The target is a bacterial ABM domain-containing protein.

Target sequence: MAIVVKYDVQGMDASRYDEIIRQLAAIGQGEPDGRMYHICYGDSERLQVIDVFEDYDRLNAFGQQLLPILQRLGIEVQPEAIEVYNIIEGRAD

Starting minibinder sequence: MPMSASELFDLAQQYNQEAARLFDEAKGAGGEERRRKKRLGITYISRFFDALNRGLRARRRERAAQ

Backbone model:
Amino acid sequence: MAIVVKYDVQGMDASRYDEIIRQLAAIGQGEPDGRMYHICYGDSERLQVIDVFEDYDRLNAFGQQLLPILQRLGIEVQPEAIEVYNIIEGRAD
Amino acid sequence: MPMSASELFDLAQQYNQEAARLFDEAKGAGGEERRRKKRLGITYISRFFDALNRGLRARRRERAAQ
Repeated sequence: MAIVVKYDVQGMDASRYDEIIRQLAAIGQGEPDGRMYHICYGDSERLQVIDVFEDYDRLNAFGQQLLPILQRLGIEVQPEAIEVYNIIEGRAD
Repeated sequence: MPMSASELFDLAQQYNQEAARLFDEAKGAGGEERRRKKRLGITYISRFFDALNRGLRARRRERAAQ
């Protein structure tokens, strides 16, 4: 069962977001196994994130990799994990 | 006595480990028991991040006091 994760992030600007992405990529987690979608949206001073994972195991495994990065950078996030009811892929040509 | 940043980070790791155990136990369970364990695992993921965030705030206070 797929899981949507909504991250409530305090004070996420573009430089903090980009640094998290850079550090994830540096440990091989730029495209983590089982994260189907990563969507970063909002103002560049107040970015928000939605992830979609294939299941709870994939969510938990990614969270373990993300934790030390958030600790080093001092970035507070509070995720809300919600079971996915349905996903419909659009056609983008 | 308020918890130190180090104690809060340790608590966060304990919650993360409990979530992992619950998801693993769910693999061996069926039906309603599997669903219940998965939902509880999500609860512990939420507790994990809450403790982590509290630890980050405590660390900022400790560093500001130096």

All structures and effects on binding described here are computational predictions, not measurements.

The first step makes the mutation N53Y in the binder's second helix, where the asparagine packs against target E76 and hydrogen-bonds to the backbone of V77. The change is predicted to destabilize the complex. The variant cannot be placed reliably on the target, so its contacts are unknown. A bulky ring probably cannot reproduce the short amide's bond to the backbone.

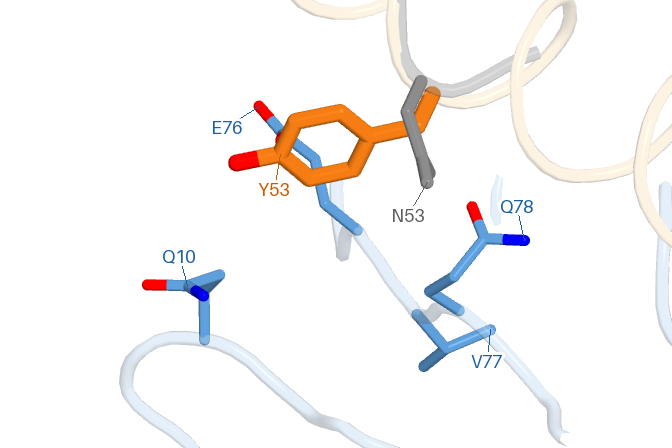
N53Y, overlaid on the earlier pose near target E76, V77 and Q78, with the old side chain gray, the new one orange and target residues blue. Here and below, any dashes link polar atoms that lie close in one sampled model; the text counts only contacts that most of the models share.

Again from the starting design, F23Y adds a hydroxyl to a ring in the first helix that rests on target Y56 and N60. The modelled interface deteriorates, and no dependable binding arrangement emerges. The hydroxyl may lack room or a polar partner at this spot.

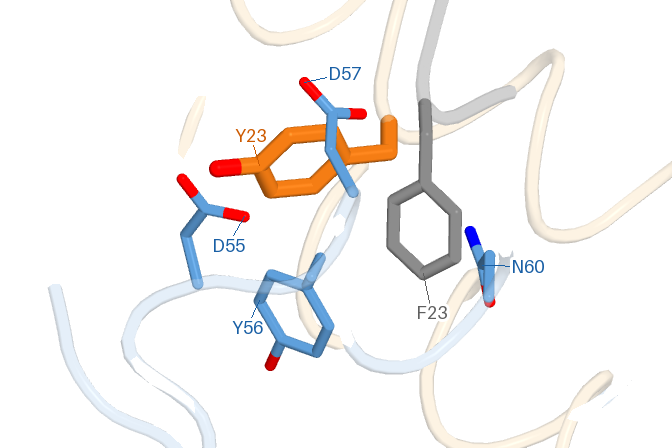
F23Y beside target Y56, D57 and N60.

N53H replaces the binder's link to target E76 and V77 with an imidazole. This mutation is predicted to be deleterious and leaves the binder's position uncertain. Histidine can form hydrogen bonds, but its ring presumably presents them at the wrong distance or angle.

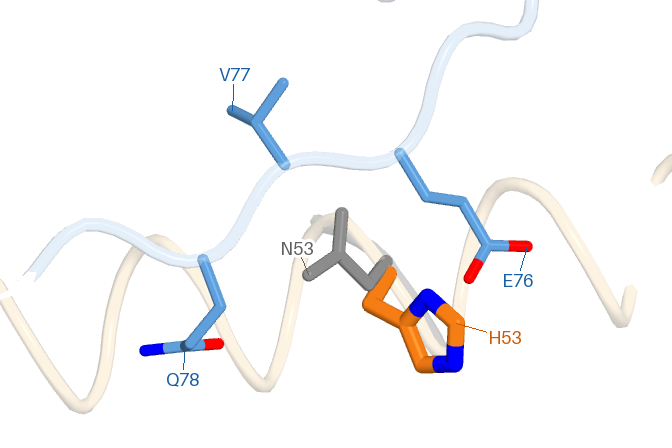
N53H overlaid on the earlier pose, with target E76, V77 and Q78.

The next step combines F49Q and R57L in the second helix. F49 packs on target V77 and P79, while R57 lies against target E76 and forms a salt bridge with it. Together the mutations are predicted to destabilize the complex severely, and the docking becomes unreliable. Losing an aromatic contact and losing a charge pair could each be costly, and their shares cannot be separated.

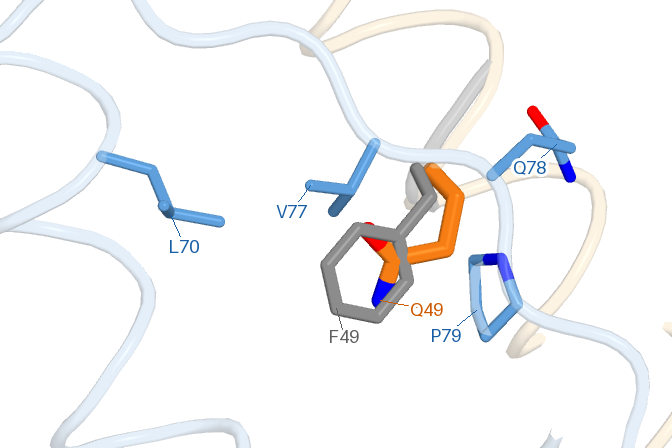
F49Q overlaid on the earlier pose, with target L70, V77, Q78 and P79.

N53S tries a smaller polar residue in place of the asparagine that bonds to the target's V77 backbone. The modelled interface deteriorates, with no well-defined placement. Serine may be too short to reach. Since larger residues also fare worse, the position seems to need asparagine's particular length and geometry.

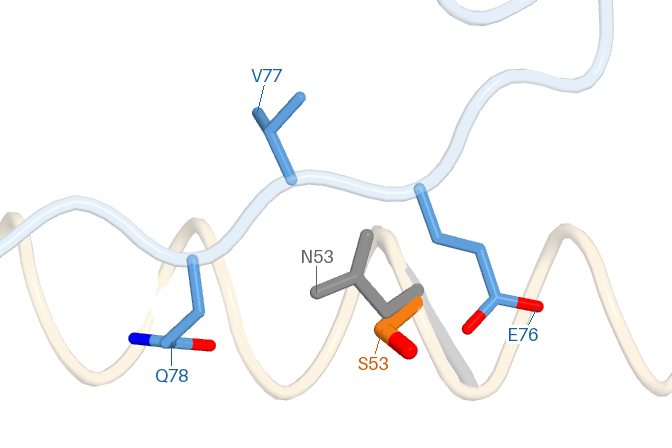
N53S overlaid on the earlier pose, with target E76, V77 and Q78.

S46E and R47A are then made together. Binder S46 hydrogen-bonds to target Q78 through both backbone and side-chain contacts, whereas R47 has no lasting partner on the target. The pair is predicted to stabilize the complex, and this variant becomes the working design. E46 keeps the backbone bond to Q78 and gives up the other for one to the backbone of target A81. Binder I45 gains contact with target N60, and binder F49 exchanges V77 for L66 and L70. The longer glutamate plausibly anchors the helix farther along the target's strand, although a contribution from R47A cannot be excluded.

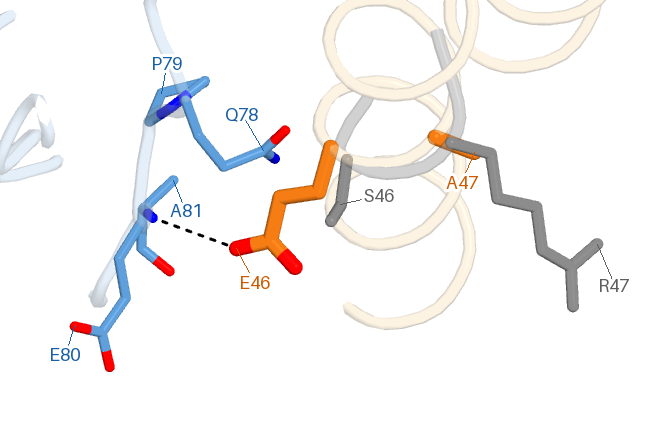
S46E and R47A, with target Q78, P79, E80 and A81.

N53H returns in this new background, again replacing the residue that touches target E76 and bonds to V77. It is predicted to be strongly deleterious, and the variant has no trustworthy orientation. The changes at positions 46 and 47 evidently do not relieve the need for asparagine.

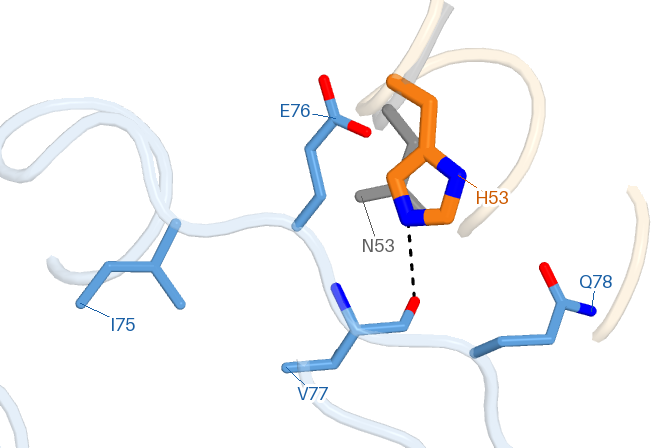
N53H beside target I75, E76, V77 and Q78.

In the first helix, N16F replaces an amide that hydrogen-bonds to target N60. The mutation is predicted to destabilize the complex. The ring packs on target N60, G63 and Q64, but binder I45 loses N60 and binder E46 loses its bonds to Q78 and A81. The added bulk may shift the binder enough to loosen contacts some distance away.

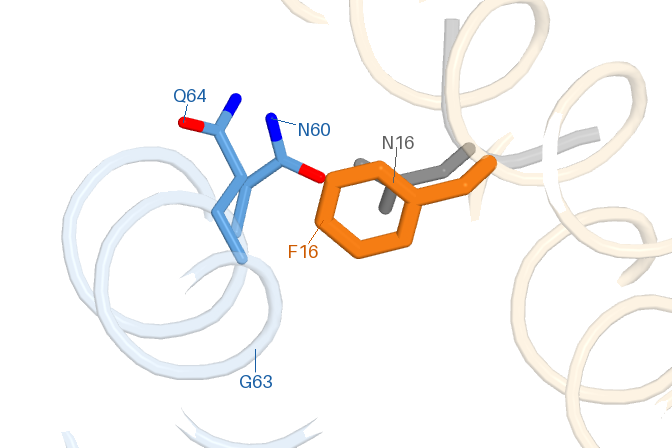
N16F beside target N60, G63 and Q64.

F49W enlarges the binder ring that now sits against target L66, L70 and P79. The modelled interface deteriorates. Tryptophan keeps L70 and P79 and trades L66 for V77, while binder I42 loses target A81 and E46 loses both bonds to the strand. The indole probably takes up too much room for the helix to stay seated.

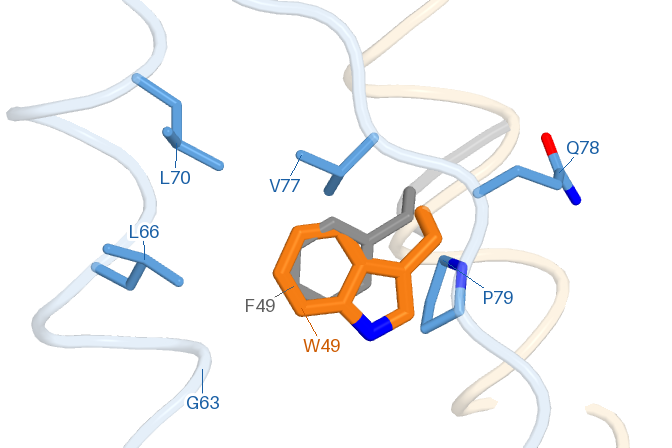
F49W among target L66, L70, V77 and P79.

F49Y adds a hydroxyl to the same ring, in the same setting of target L66, L70 and P79. This mutation is predicted to be beneficial and joins the working design. Y49 packs only on P79, so the contacts do not explain the gain. Taken with the tryptophan result, it suggests that a single ring suits the site.

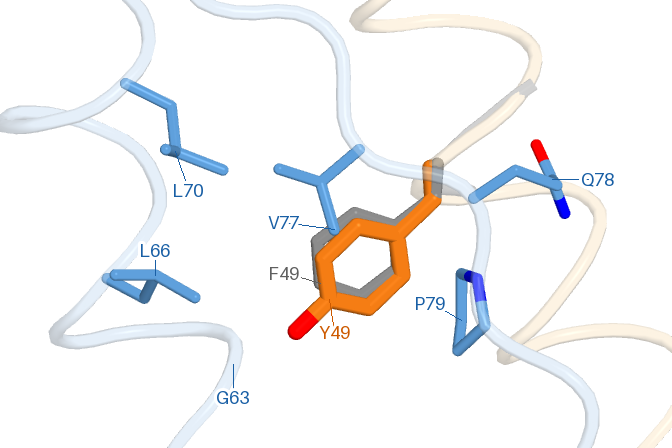
F49Y among target L66, L70, V77 and P79.

I42L moves the branch point of a second-helix side chain that packs on target Y56. The change is predicted to destabilize the complex. Leucine still touches Y56 and also meets target A81, so no lost contact accounts for the result. Isoleucine's shape may simply fit better.

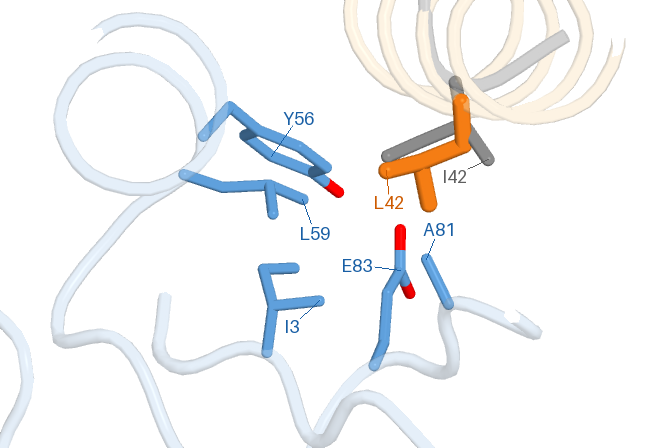
I42L near target Y56, L59 and A81.

R57E reverses the charge of the binder residue that packs and pairs with target E76. The modelled interface deteriorates. Two carboxylates now lie close together, and binder E46 loses its backbone bond to Q78. Binder F23 gains target N60 and Y49 gains V77, but these contacts apparently cannot offset turning an attraction into a repulsion.

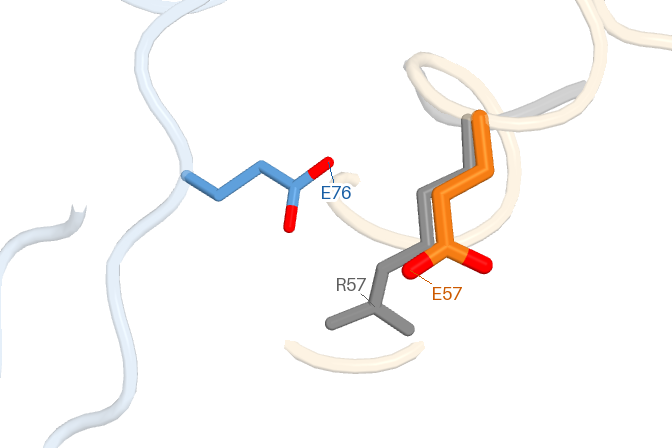
R57E beside target E76.

L56F puts an aromatic ring where the binder's leucine nestles against target Q71, G74, I75 and E76, at the passage from helix to loop. The mutation is predicted to destabilize the complex markedly, and no reliable bound arrangement is found. A rigid, wider side chain may not fit this contour.

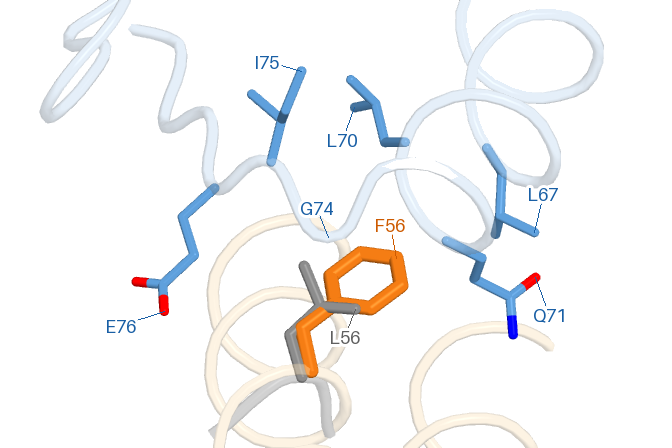
L56F overlaid on the earlier pose, with target Q71, G74, I75 and E76.

K38F replaces a second-helix lysine that packs against target Y56. It is predicted to be highly deleterious. Phenylalanine touches Y56 and target M1, yet binder N16 loses a hydrogen bond to target N60, and I45 loses both L59 and N60. A stiff ring at this end of the helix may pry apart more central contacts.

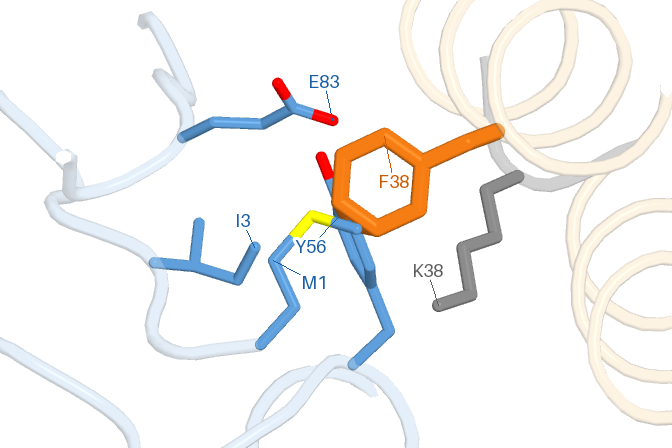
K38F near target M1, I3 and Y56.

L56T shortens the binder side chain that spans target Q71, G74, I75 and E76. The modelled interface deteriorates sharply. Threonine reaches only G74, and binder E46 loses its backbone bond to Q78. New hydrogen bonds, from binder N16 to target Q64 and from binder R60 to the G74 backbone, do not compensate. With phenylalanine also unfavorable, the site appears to select leucine's shape as well as its hydrophobicity.

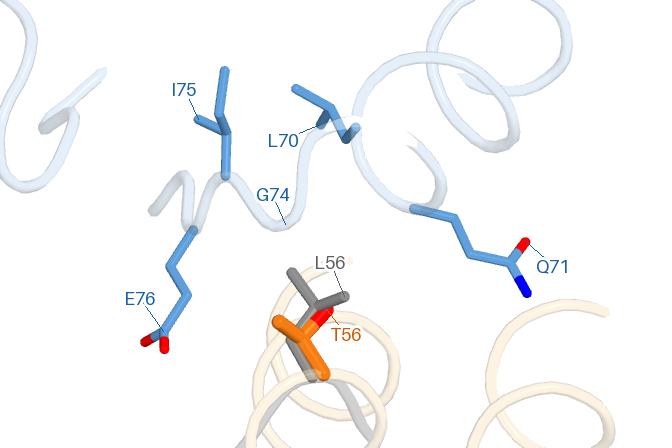
L56T beside target Q71, G74, I75 and E76.

N16L swaps the binder's amide for a nonpolar group of similar size. In the working design, N16 hydrogen-bonds to target N60 through both side-chain and backbone atoms. The swap is predicted to destabilize the complex. Leucine retains the bond made by its own backbone and packs on target G63 and Q64. Binder Y49 gains V77, but I45 loses L59 and E46 loses its bond to Q78. As with phenylalanine, nonpolar packing seems a poor substitute for the amide's hydrogen bonding.

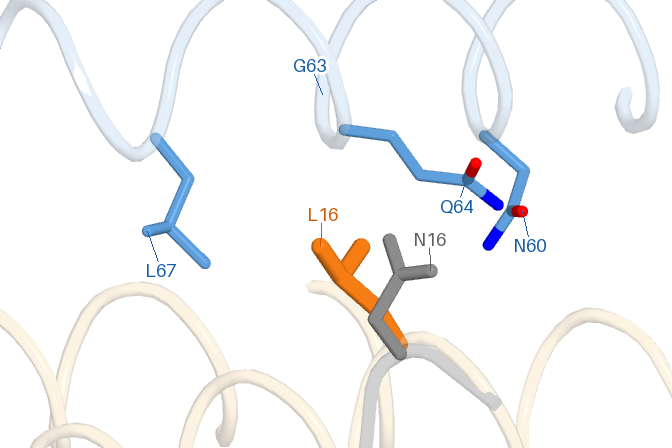
N16L beside target N60, G63 and Q64.

F48Q puts an amide in place of a second-helix ring that lies on target G63 and L67. The mutation is predicted to stabilize the complex substantially and is carried into the working design. Q48 still packs on L67 and adds a hydrogen bond to target N60, while neighboring Y49 gains contact with target L66, L67 and L70. The slimmer side chain probably satisfies a polar group and lets the tyrosine settle against the leucines.

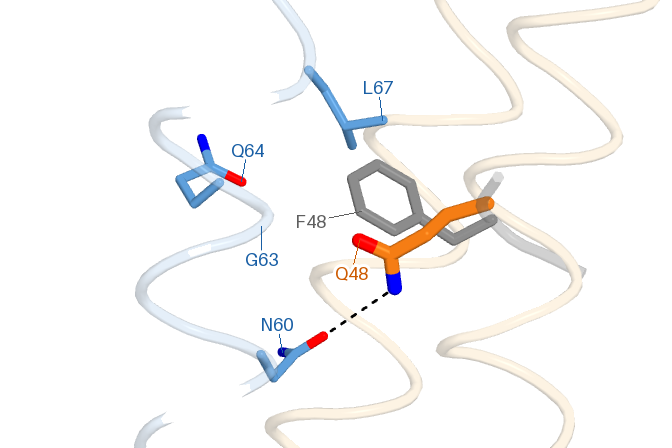
F48Q among target N60, G63, Q64 and L67.

Q13D shortens and charges a first-helix residue that only grazes target Q64. It is predicted to be deleterious. The aspartate makes no persistent contact with the target, and so small a loss hardly explains the outcome. Aspartate's lower helix propensity is one possible cause.

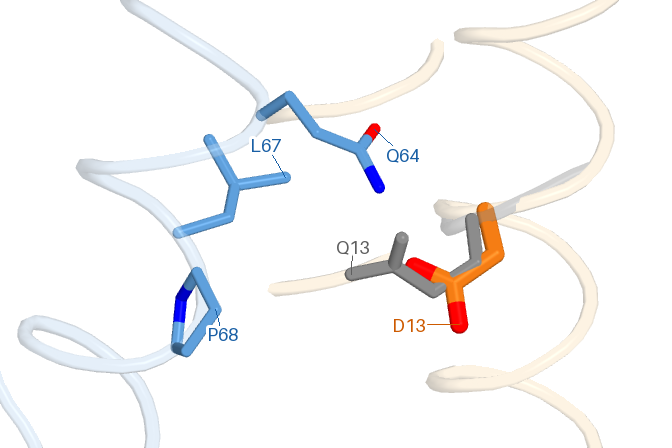
Q13D near target Q64, L67 and P68.

I42L is now paired with Q48L. Binder I42 packs on target Y56, and Q48 bonds to target N60 while resting on L67. The modelled interface deteriorates. L42 touches A81 instead of Y56, and L48 keeps L67 but cannot bond to N60. Binder N16 also loses its bonds to N60, forming one to Q64 instead. Disruption of this polar network is a likely cause, but I42L was already unfavorable alone, so the loss cannot be assigned to Q48L.

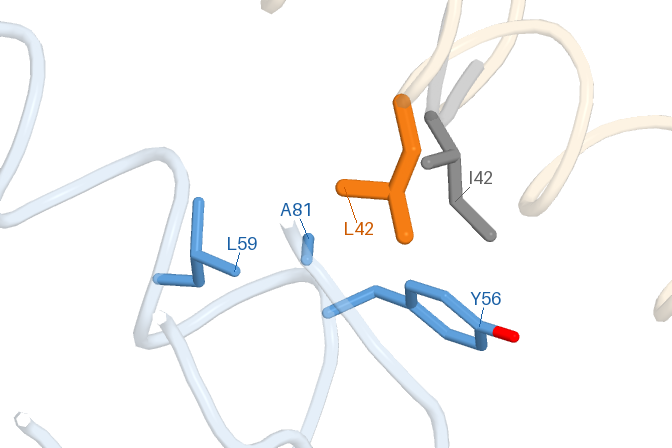
I42L near target Y56, L59 and A81.

The best design overall carries S46E, R47A, F48Q and F49Y. Its interface is modelled with confidence, and it is predicted to form a far more stable complex than the starting design.

Final sequence: MPMSASELFDLAQQYNQEAARLFDEAKGAGGEERRRKKRLGITYIEAQYDALNRGLRARRRERAAQ

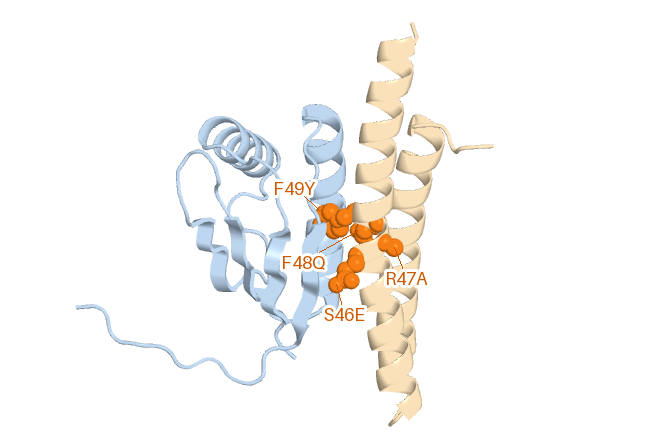
The final complex, with the target pale blue, the binder pale orange and the side chains that differ from the start as orange spheres.

The predictions favor a binder whose second helix does most of the work, combining closely fitted packing with specific polar contacts. Around target N60 they favor amides, namely asparagine at binder position 16 and glutamine at 48. Target L66, L67, L70 and P79 suit a single aromatic ring at 49, with tyrosine the best of those tried. Target Y56 is best served by phenylalanine at 23 and isoleucine at 42, with lysine preferred to phenylalanine at nearby 38.

Along the target's loop and strand, the favored residues are leucine at 56 against Q71 and G74 to E76, asparagine at 53 for the V77 backbone, and arginine at 57 for E76, which also pairs with binder R60. Glutamate at 46, tested only together with alanine at 47, reaches the A81 backbone.

The predictions argue against new aromatic rings at binder positions 16, 38, 53 and 56, a larger ring at 49, shorter residues at 53 and 56, aspartate at 13, and a negative charge facing target E76. Added nonpolar contact often brings no predicted benefit on this surface, particularly when it costs hydrogen bonds to N60 or the strand.